# Talking through a minibinder for a Listeria lipoprotein domain

Our target is the putative host cell surface-exposed lipoprotein Ltp-like HTH region domain-containing protein from Listeria kieliensis, and our binder is a 71-residue minibinder.

Target sequence: MVKVEKDGYVSAEEEIKIENHSKSYKEKKAKEEAKRKAEEEQARKKEEAERKAEEERAAKEKAEEERKARLGAEGENALSKAEQYSDSMKMSKAAIYDQLVSEYGEQFSAEAAQYAVDNLKADYNENALAKAKEYQESMQMSPAAIRDQLTSQYGEKFTASEADYAIKHLNN

Starting binder, our first reference: MSKKLLKLMEEFSKDMKIFELLKDKDKHKKDLEEFIKERGIKDPKQIEQLEKFFELLLKKEEEFEEIRKQK

Structure prediction before any mutation:
Amino acid sequence: MVKVEKDGYVSAEEEIKIENHSKSYKEKKAKEEAKRKAEEEQARKKEEAERKAEEERAAKEKAEEERKARLGAEGENALSKAEQYSDSMKMSKAAIYDQLVSEYGEQFSAEAAQYAVDNLKADYNENALAKAKEYQESMQMSPAAIRDQLTSQYGEKFTASEADYAIKHLNN
Amino acid sequence: MSKKLLKLMEEFSKDMKIFELLKDKDKHKKDLEEFIKERGIKDPKQIEQLEKFFELLLKKEEEFEEIRKQK
């Protein structure tokens, strides 16, 4: 067998092995390229979503600034009163709105009252819990009776979700 | 604490002009007594619960008045 003179000669079995290693390398490179493209596409979609969210936030801020300017002192006074009703009396959003517009309450316009409750920074879940504790301590009411009083239109006017929060945390 | 008590509380709240409570507390106390009599309410526990509820309404109206006065 002339080994030196067969330099560059390969058997059919060796050519199949070389081709299989080349295919394995190409498959690995293809997987790495596909991963990189997927990461680039995900990054691009994330950047576009962030830009759209910022545009929506900016438009909302501008609209609210225009609303505030239109309402003037009435809007700010309604918001100030709403803060007092939430902080001092632990009222629901609906009860505060009604007190702001009521002929027997603050007598703000509906637009000013709506502005106030839209912009009030209140934790209505905690307000509901505070009222629930008051009913329990002062009236010795069961949780079920308290829940009914919290949501009643002749009671506190909390949402079902807010009342459920209050009852869940009542004895914590 | 019964459904009966909650119903009575709701009826009283509905009939009561709460904004007038502070003007004459003695009159409104008599109105509660008449409400109890007209409904035939004789259970001492129910009467006590309605009286406690009335006191909560008076406290609430005092708080409303304080906030309204602040401007």
């Amino acid at each position: 067998m002339v080994k030196v003179e067969k330099d560059g000669y390969v058997s059919a079995e060796e050519e199949i092995k070389i081709e299989n290693h080349s295919k394995s390398y190409k498959e690995k490179k293809a997987k790495e390229e596909a991963k990189r493209k997927a990461e680039e596409e995900q990054a691009r979609k994330k950047e576009e979503a962030e830009r759209k969210a910022e545009e929506e936030r900016a438009a909302k801020e501008k609209a609210e600034e225009e609303r505030k300017a239109r309402l003037g002192a009435e809007g700010e006074n309604a918001l100030s009163k709403a803060e007092q009703y939430s902080d001092s009396m632990k009222m629901s959003k609906a009860a505060i709105y009604d007190q702001l517009v009521s002929e027997y309450g603050e007598q703000f316009s509906a637009e000013a009252a709506q502005y106030a409750v839209d912009n009030l920074k209140a934790d209505y879940n905690e307000n509901a819990l505070a009222k629930a504790k008051e009913y329990q301590e002062s009236m010795q009411m069961s949780p079920a009776a308290i829940r009914d009083q919290l949501t009643s239109q002749y009671g506190e006017k909390f949402t079902a979700s807010e009342a459920d929060y209050a009852i869940k945390h009542l004895n914590n | 604490m019964s459904k009966k008590l909650l119903k009575l509380m709701e009826e009283f709240s509905k009939d009561m002009k709460i904004f007038e409570l502070l003007k004459d507390k003695d009159k409104h106390k008599k109105d509660l007594e008449e409400f109890i009599k007209e409904r035939g309410i004789k259970d001492p526990k129910q009467i006590e619960q309605l009286e406690k509820f009335f006191e909560l309404l008076l406290k609430k109206e005092e708080e409303f008045e304080e906030i309204r006065k602040q401007k």

Every structure and every effect on binding here is a model's reasonable guess, not a measurement.

1. The thing to know about L6F is that it is predicted to strengthen the interaction with the target. Residue 6 sits on the binder's first helix. As leucine, it rests against the target's A145 and little else. As phenylalanine, it reaches D148, Q149 and S152 instead. The likely reason is size: a larger, aromatic side chain covers more of this stretch of the target. F6 goes into the reference, and the next design is built on it.

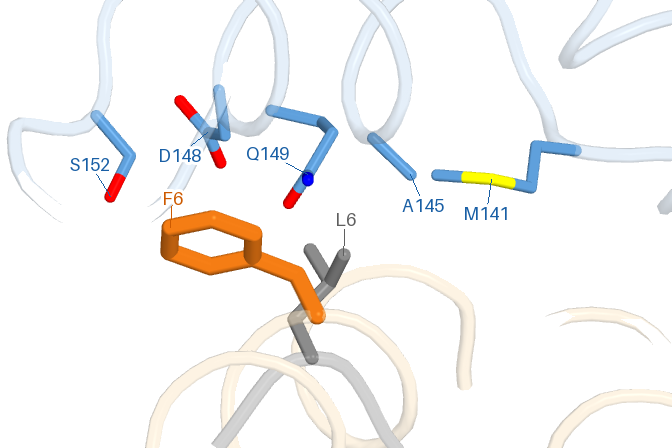
Close-up of L6F, with the old side chain in gray, the new one in orange and the target's M141, A145, D148, Q149 and S152 in blue. Here and below, any dashes link polar atoms that lie close in one sampled model; the text goes by what most predictions agree on, which may be fewer bonds.

2. Annotation for K60G: predicted affinity-reducing. Residue 60 is on the binder's fourth helix. In the reference, K60 makes only light contact with the target's M89, G155 and E156. Glycine has no side chain to offer, and just a faint touch on M89 remains. Losing a positive charge near the acidic E156 probably hurts. K60 stays in the reference.

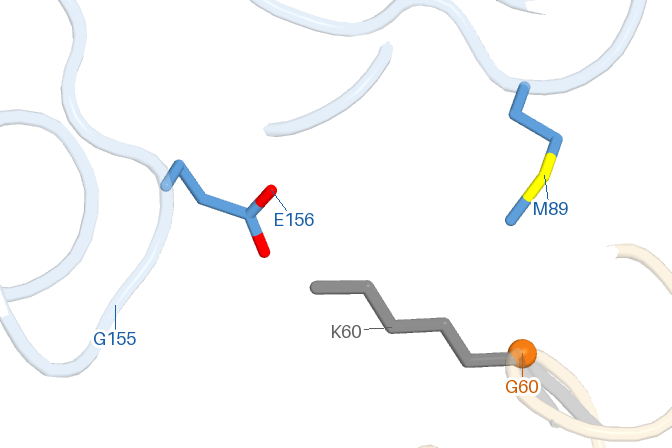
Close-up of K60G, with the target's M89, G155 and E156.

3. Honestly, the I67R mutant looks like a step backward in the predictions. I67 lies further along helix 4, where its side chain packs against the target's Q84, Y85 and M89 while its backbone hydrogen-bonds to K81. Arginine keeps the backbone bond and the packing on Q84 and Y85, and it adds a hydrogen bond to S88. It gives up M89, though, and elsewhere the binder's K52 loses its hydrogen bond to the target's Q140. My inference is that a charged side chain is a poor trade for a greasy one beside M89. The reference keeps I67.

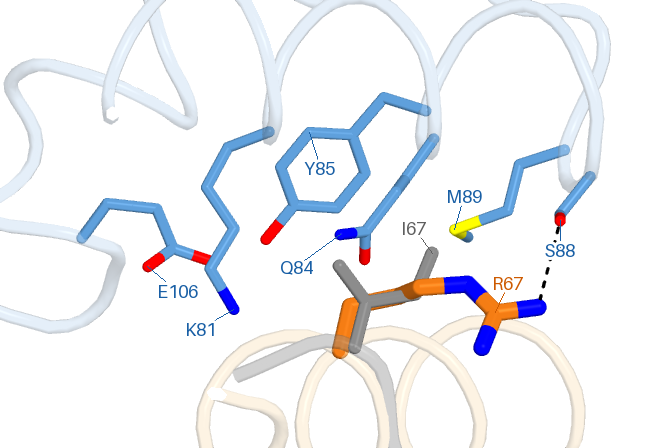
Close-up of I67R, with the target's K81, Q84, Y85, S88, M89 and E106.

4. Q49N is likely, relative to the reference, neutral for binding the target. Q49 is on helix 4, and its side chain hydrogen-bonds to the backbone of the target's M139. Asparagine is similar but shorter, and it only grazes M139. Meanwhile the binder's S2, at the other end of the chain, picks up packing on S142 and a hydrogen bond to that residue's backbone. That gain may offset the loss. With no predicted advantage, the swap isn't carried forward.

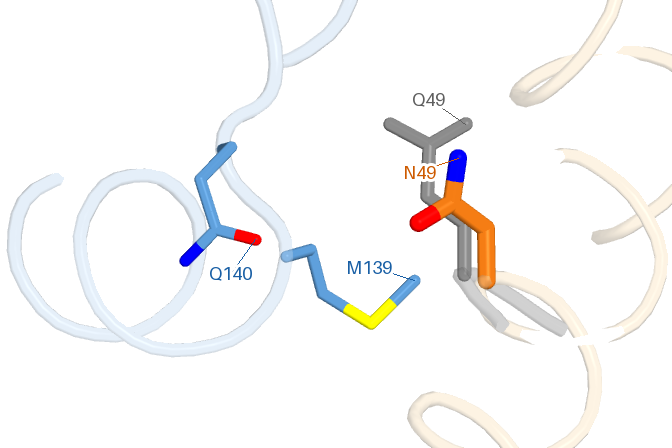
Close-up of Q49N, with the target's M139 and Q140.

5. In the M9F variant, the bond with the target is predicted to be weaker than in the reference. M9 is on helix 1, one turn along from F6, and it touches three target residues: M139, M141 and Q149. Phenylalanine holds on to M139 alone. So a bigger side chain doesn't automatically mean more contact. Perhaps the bulky ring is harder to accommodate here than methionine's slim, flexible chain. M9 remains.

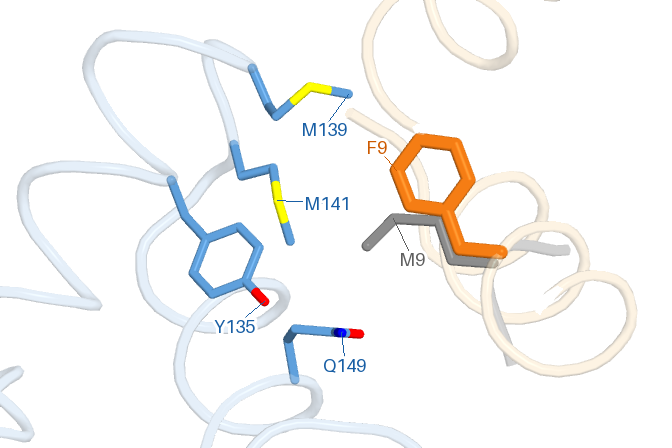
Close-up of M9F, with the target's Y135, M139, M141 and Q149.

6. The predicted effect of F6R together with M9V on binding is negative. Both residues are on helix 1. R6 gains a hydrogen bond to the target's Q149 and still packs there, but it loses F6's contacts with D148 and S152. V9 has no lasting contact with the target at all, where M9 had three. Valine is shorter than methionine, which could explain its missing reach. The two swaps came as a pair, so we can't divide the blame, and neither enters the reference.

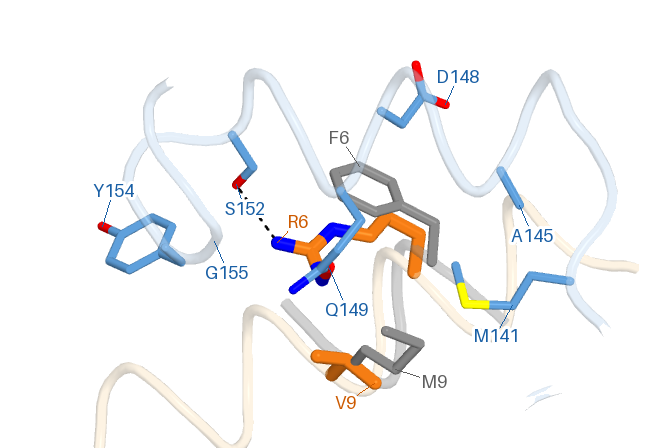
Close-up of F6R and M9V, with the target's M141, A145, D148, Q149, S152, Y154 and G155.

7. The thing to know about Q49F plus Q70F is that the pair is predicted to weaken the interaction with the target. F49 swaps the old hydrogen bond to M139's backbone for packing on the target's M139 and M141. Residue 70 is in the binder's tail loop, and its backbone bond to K81 survives. However, the binder's M9 and F53 both lose their hold on M139. A bulky ring at 49 may be crowding them out, though the swap at 70 was never separated from it. The reference is unchanged.

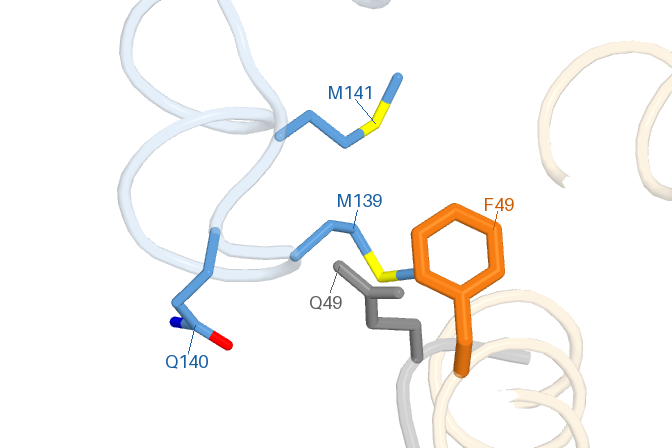
Close-up of Q49F, with the target's M139, Q140 and M141.

8. Annotation for K59R with Q70M: predicted affinity-neutral. K59, on helix 4, forms a salt bridge with the target's E134, and arginine forms it too, which fits since both carry a positive charge. M70 keeps the tail's backbone bond to K81 and adds some packing on Q84. That extra contact brings no visible predicted benefit. We move on with K59 and Q70 in place.

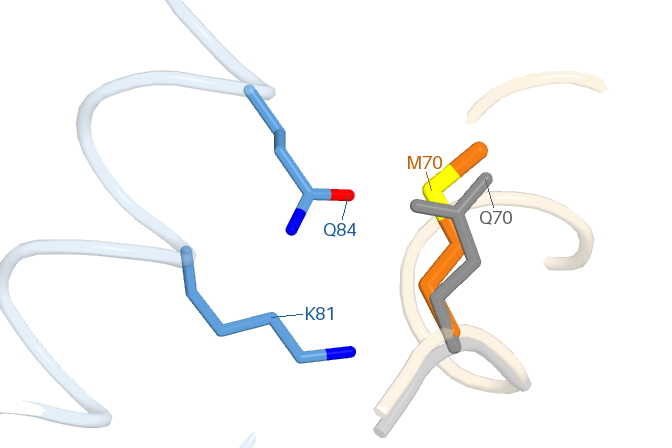
Close-up of Q70M, with the target's K81 and Q84.

9. Honestly, the F6E, E10Y double mutant looks like a large step backward in the predictions. Both positions face the target from helix 1. E6 loses D148, Q149 and S152 and rests only on A145. Y10 still packs on the target's Y154, but E10's hydrogen bond to S152 is gone. Over on helix 2, the binder's F19 also lets go of Y104. A negative charge at position 6, in a region that includes the acidic D148, is a plausible part of the problem, but the pair can't be untangled. F6 and E10 stay.

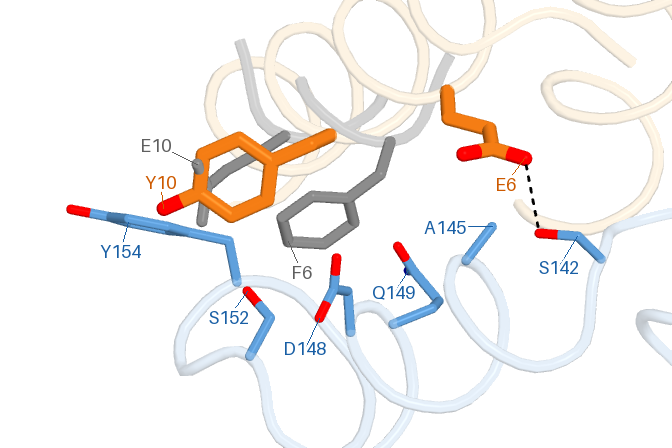
Close-up of F6E and E10Y, with the target's S142, A145, D148, Q149, S152 and Y154.

10. Q49M is likely, relative to the reference, neutral for binding the target. We're back at position 49 on helix 4. Methionine can't make glutamine's hydrogen bond to the backbone of M139, but it packs on that same target residue instead. One polar contact seems to be exchanged for one greasy contact of similar worth. Q49 is retained.

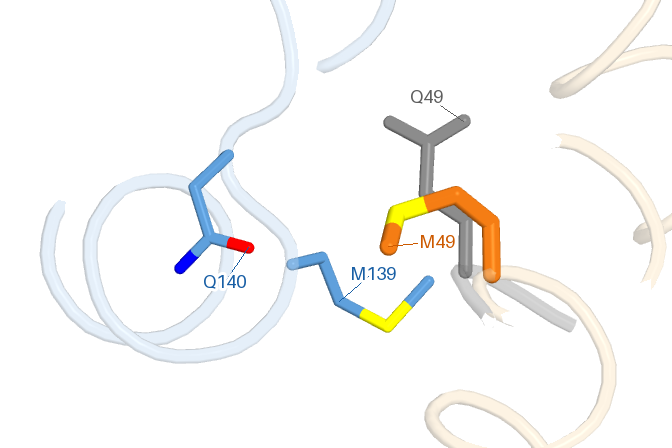
Close-up of Q49M, with the target's M139 and Q140.

11. In the F19M, K59Y variant, the bond with the target is predicted to be weaker than in the reference. F19, on helix 2, packs against the target's Y104; M19 finds no lasting partner. K59 has its salt bridge with E134; Y59 finds no lasting partner either. Tyrosine carries no positive charge to offer that glutamate, so at least this loss makes chemical sense. How much each swap costs is unknown, and both are dropped.

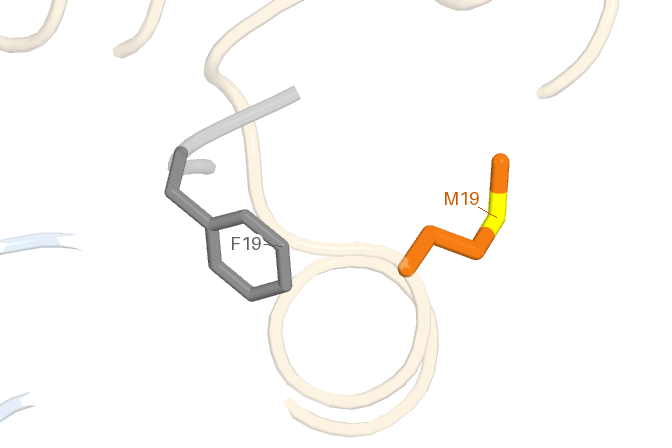
Close-up of F19M, with the old binder laid onto the new pose and no target residue close enough to be drawn.

12. The predicted effect of K14I on binding is strongly negative. K14 is on helix 1 and packs on the target's Y154, and so does I14. The changes are elsewhere: F6 loses S152, M9 loses M139 and F19 loses Y104. There are gains as well, with M1 on M141, L21 on Y104, and S13 hydrogen-bonding to the backbone of Y154. This set of contacts doesn't really account for so large a drop, and I'd rather say so than invent a reason. K14 stays.

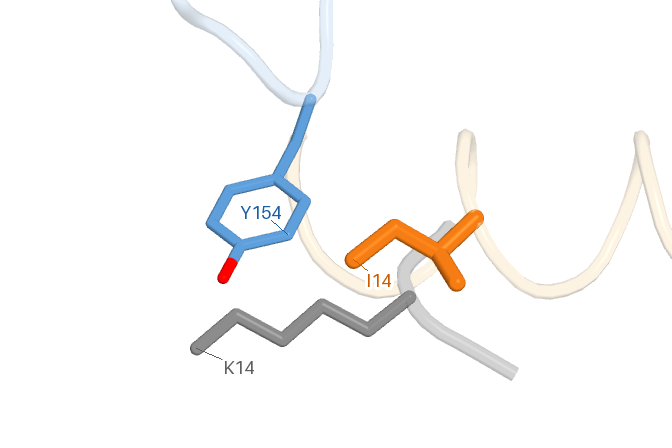
Close-up of K14I, with the old binder laid onto the new pose and the target's Y154.

13. The thing to know about K60R plus F64R is that the pair is predicted to strengthen the interaction with the target. Both are on helix 4. K60 had only light contacts; R60 forms salt bridges with the target's E134 and E156, hydrogen-bonds to Y135, and packs on M89 and K131. Sitting near K131 puts two positive charges close together, but the two acids probably more than compensate. R64 keeps F64's packing on Y85, M89 and Q99, losing only M91. The binder's R68 gains E106, while L56 loses S138 and M139. The swaps weren't tested apart, so they share the credit, and both join the reference.

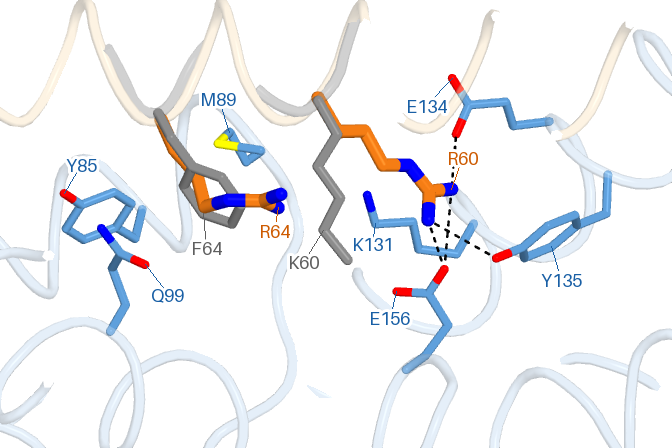
Close-up of K60R and F64R, with the target's Y85, M89, Q99, K131, E134, Y135 and E156.

14. Annotation for K3R with Q70G: predicted affinity-reducing. On paper, position 3 on helix 1 does well: K3 has no lasting contact, while R3 packs on the target's A144 and A145 and forms a salt bridge with D148. S2 also gains a hydrogen bond to the backbone of S142. Against that, G70 loses the tail's backbone bond to K81, and M9 loses M139. Glycine's flexibility may loosen the tail, but the pairing leaves that open. The reference holds.

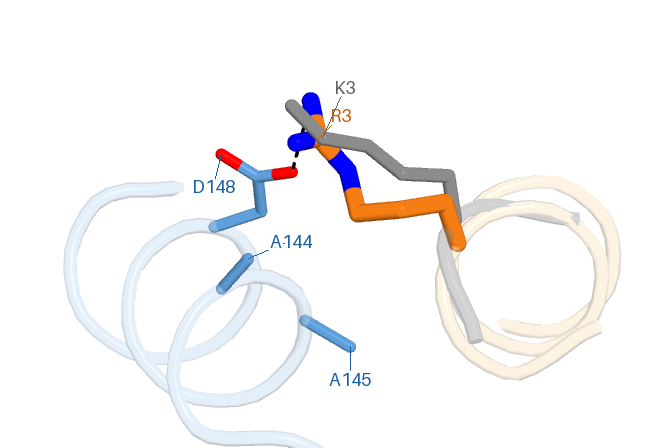
Close-up of K3R, with the target's A144, A145 and D148.

15. Honestly, the L5F, K69E double mutant looks like a step backward in the predictions. On helix 1, L5 packs on the target's M141, whereas F5 packs on M139. On helix 4, residue 69 only brushes K81 before and after. Around them, K52 gains M139, M9 loses it, and L56 loses E134. Perhaps the larger F5 competes with M9 for M139, although K69E can't be ruled out as a contributor. L5 and K69 remain.

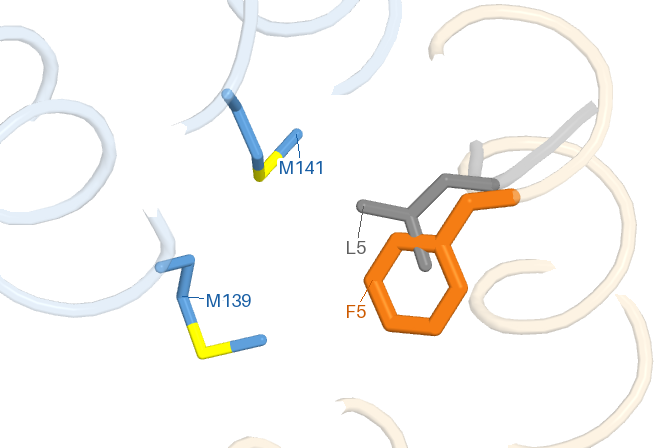
Close-up of L5F, with the target's M139 and M141.

16. S13E with I67L is likely, relative to the reference, highly detrimental to binding the target. Yet the direct contacts look fine. E13, on helix 1, gains a hydrogen bond to the target's Q149 and packs on Y154, which S13 barely met. L67 keeps everything I67 had and adds S88. The listed losses are M9's packing on M139 and R68's backbone bond to K81. Those don't obviously explain such a large drop. Neither swap is kept.

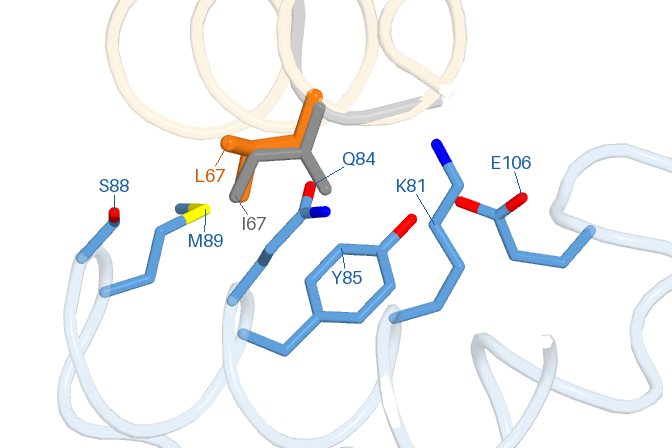
Close-up of I67L, with the target's K81, Q84, Y85, S88, M89 and E106.

17. In the F53D, R68N variant, the bond with the target is predicted to be much weaker than in the reference. F53 packs on M139 from helix 4; R68, near that helix's end, packs on G105 and E106 and makes a backbone bond to K81. In the variant, the model can't place either new residue with confidence, so there are no reliable new contacts to read. A charged aspartate is an unlikely partner for M139, and asparagine lacks arginine's positive charge near E106. F53 and R68 stay.

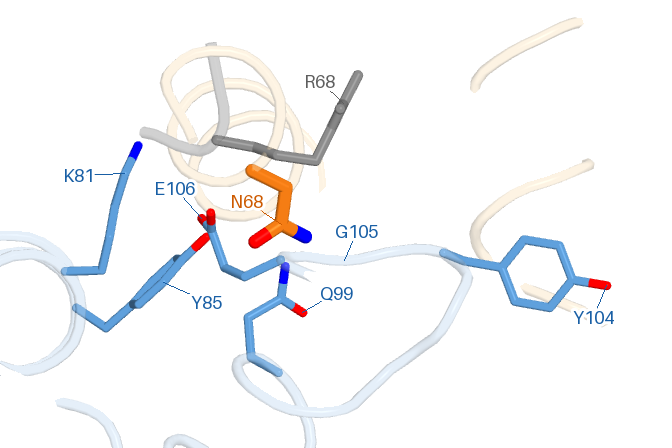
Close-up of R68N, with the variant laid onto the earlier design's pose and the target's K81, Y85, Q99, Y104, G105 and E106.

18. The predicted effect of S2K plus F53I on binding is strongly negative. Residue 2, at the start of helix 1, has no lasting contact with either side chain. I53 still packs on M139, as F53 did, and K52 joins it there. But F6 loses D148, and M9 loses both M139 and M141. Isoleucine is smaller and not aromatic, so it may support this patch less well, though S2K came along with it. The reference stands.

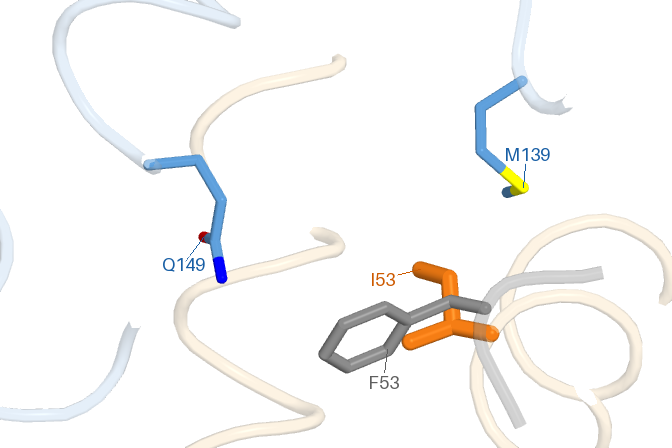
Close-up of F53I, with the target's M139 and Q149.

So the best design overall is the one from paragraph 13, carrying L6F, K60R and F64R. It is predicted to bind far better than the starting binder.

Final binder: MSKKLFKLMEEFSKDMKIFELLKDKDKHKKDLEEFIKERGIKDPKQIEQLEKFFELLLKREEEREEIRKQK

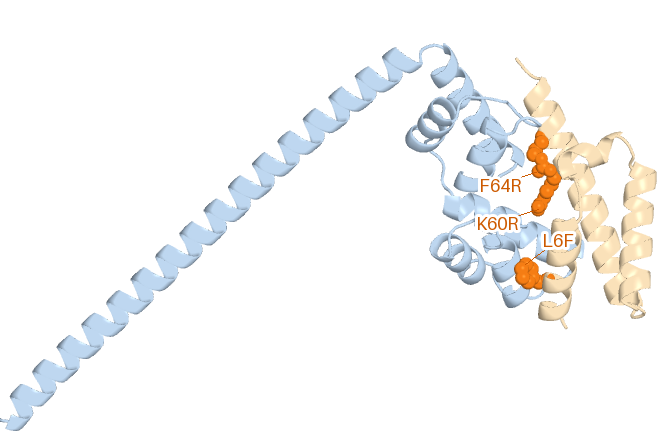
The whole final complex, with the target in pale blue, the binder in pale orange and the side chains that differ from the start as orange spheres.

What does this target want from a binder? The predictions favor two helices working together. On helix 1, position 6 wants a large aromatic: phenylalanine beats leucine directly, while arginine and glutamate did worse in paired designs. Position 9 favors methionine over phenylalanine, and position 14 favors lysine over isoleucine, though that contact pattern doesn't tell us why.

On helix 4, position 53 appears to want phenylalanine against M139, with the caution that both alternatives came with a second swap. Position 67 favors isoleucine over arginine; leucine fared badly too, but only alongside S13E. Position 60 wants a positive charge near E134 and E156. Glycine there is predicted to hurt, and arginine helped in company with F64R. Position 49 is forgiving: glutamine, asparagine and methionine come out level, and only phenylalanine, in a pair, did worse.

As for what to avoid, the predictions argue against putting acids at positions 6 and 53, and against assuming that more bulk or more contacts means better binding. Several designs gained contacts and still fell behind, often as M9 lost its place on M139. When you change one residue here, check what happens to its neighbors.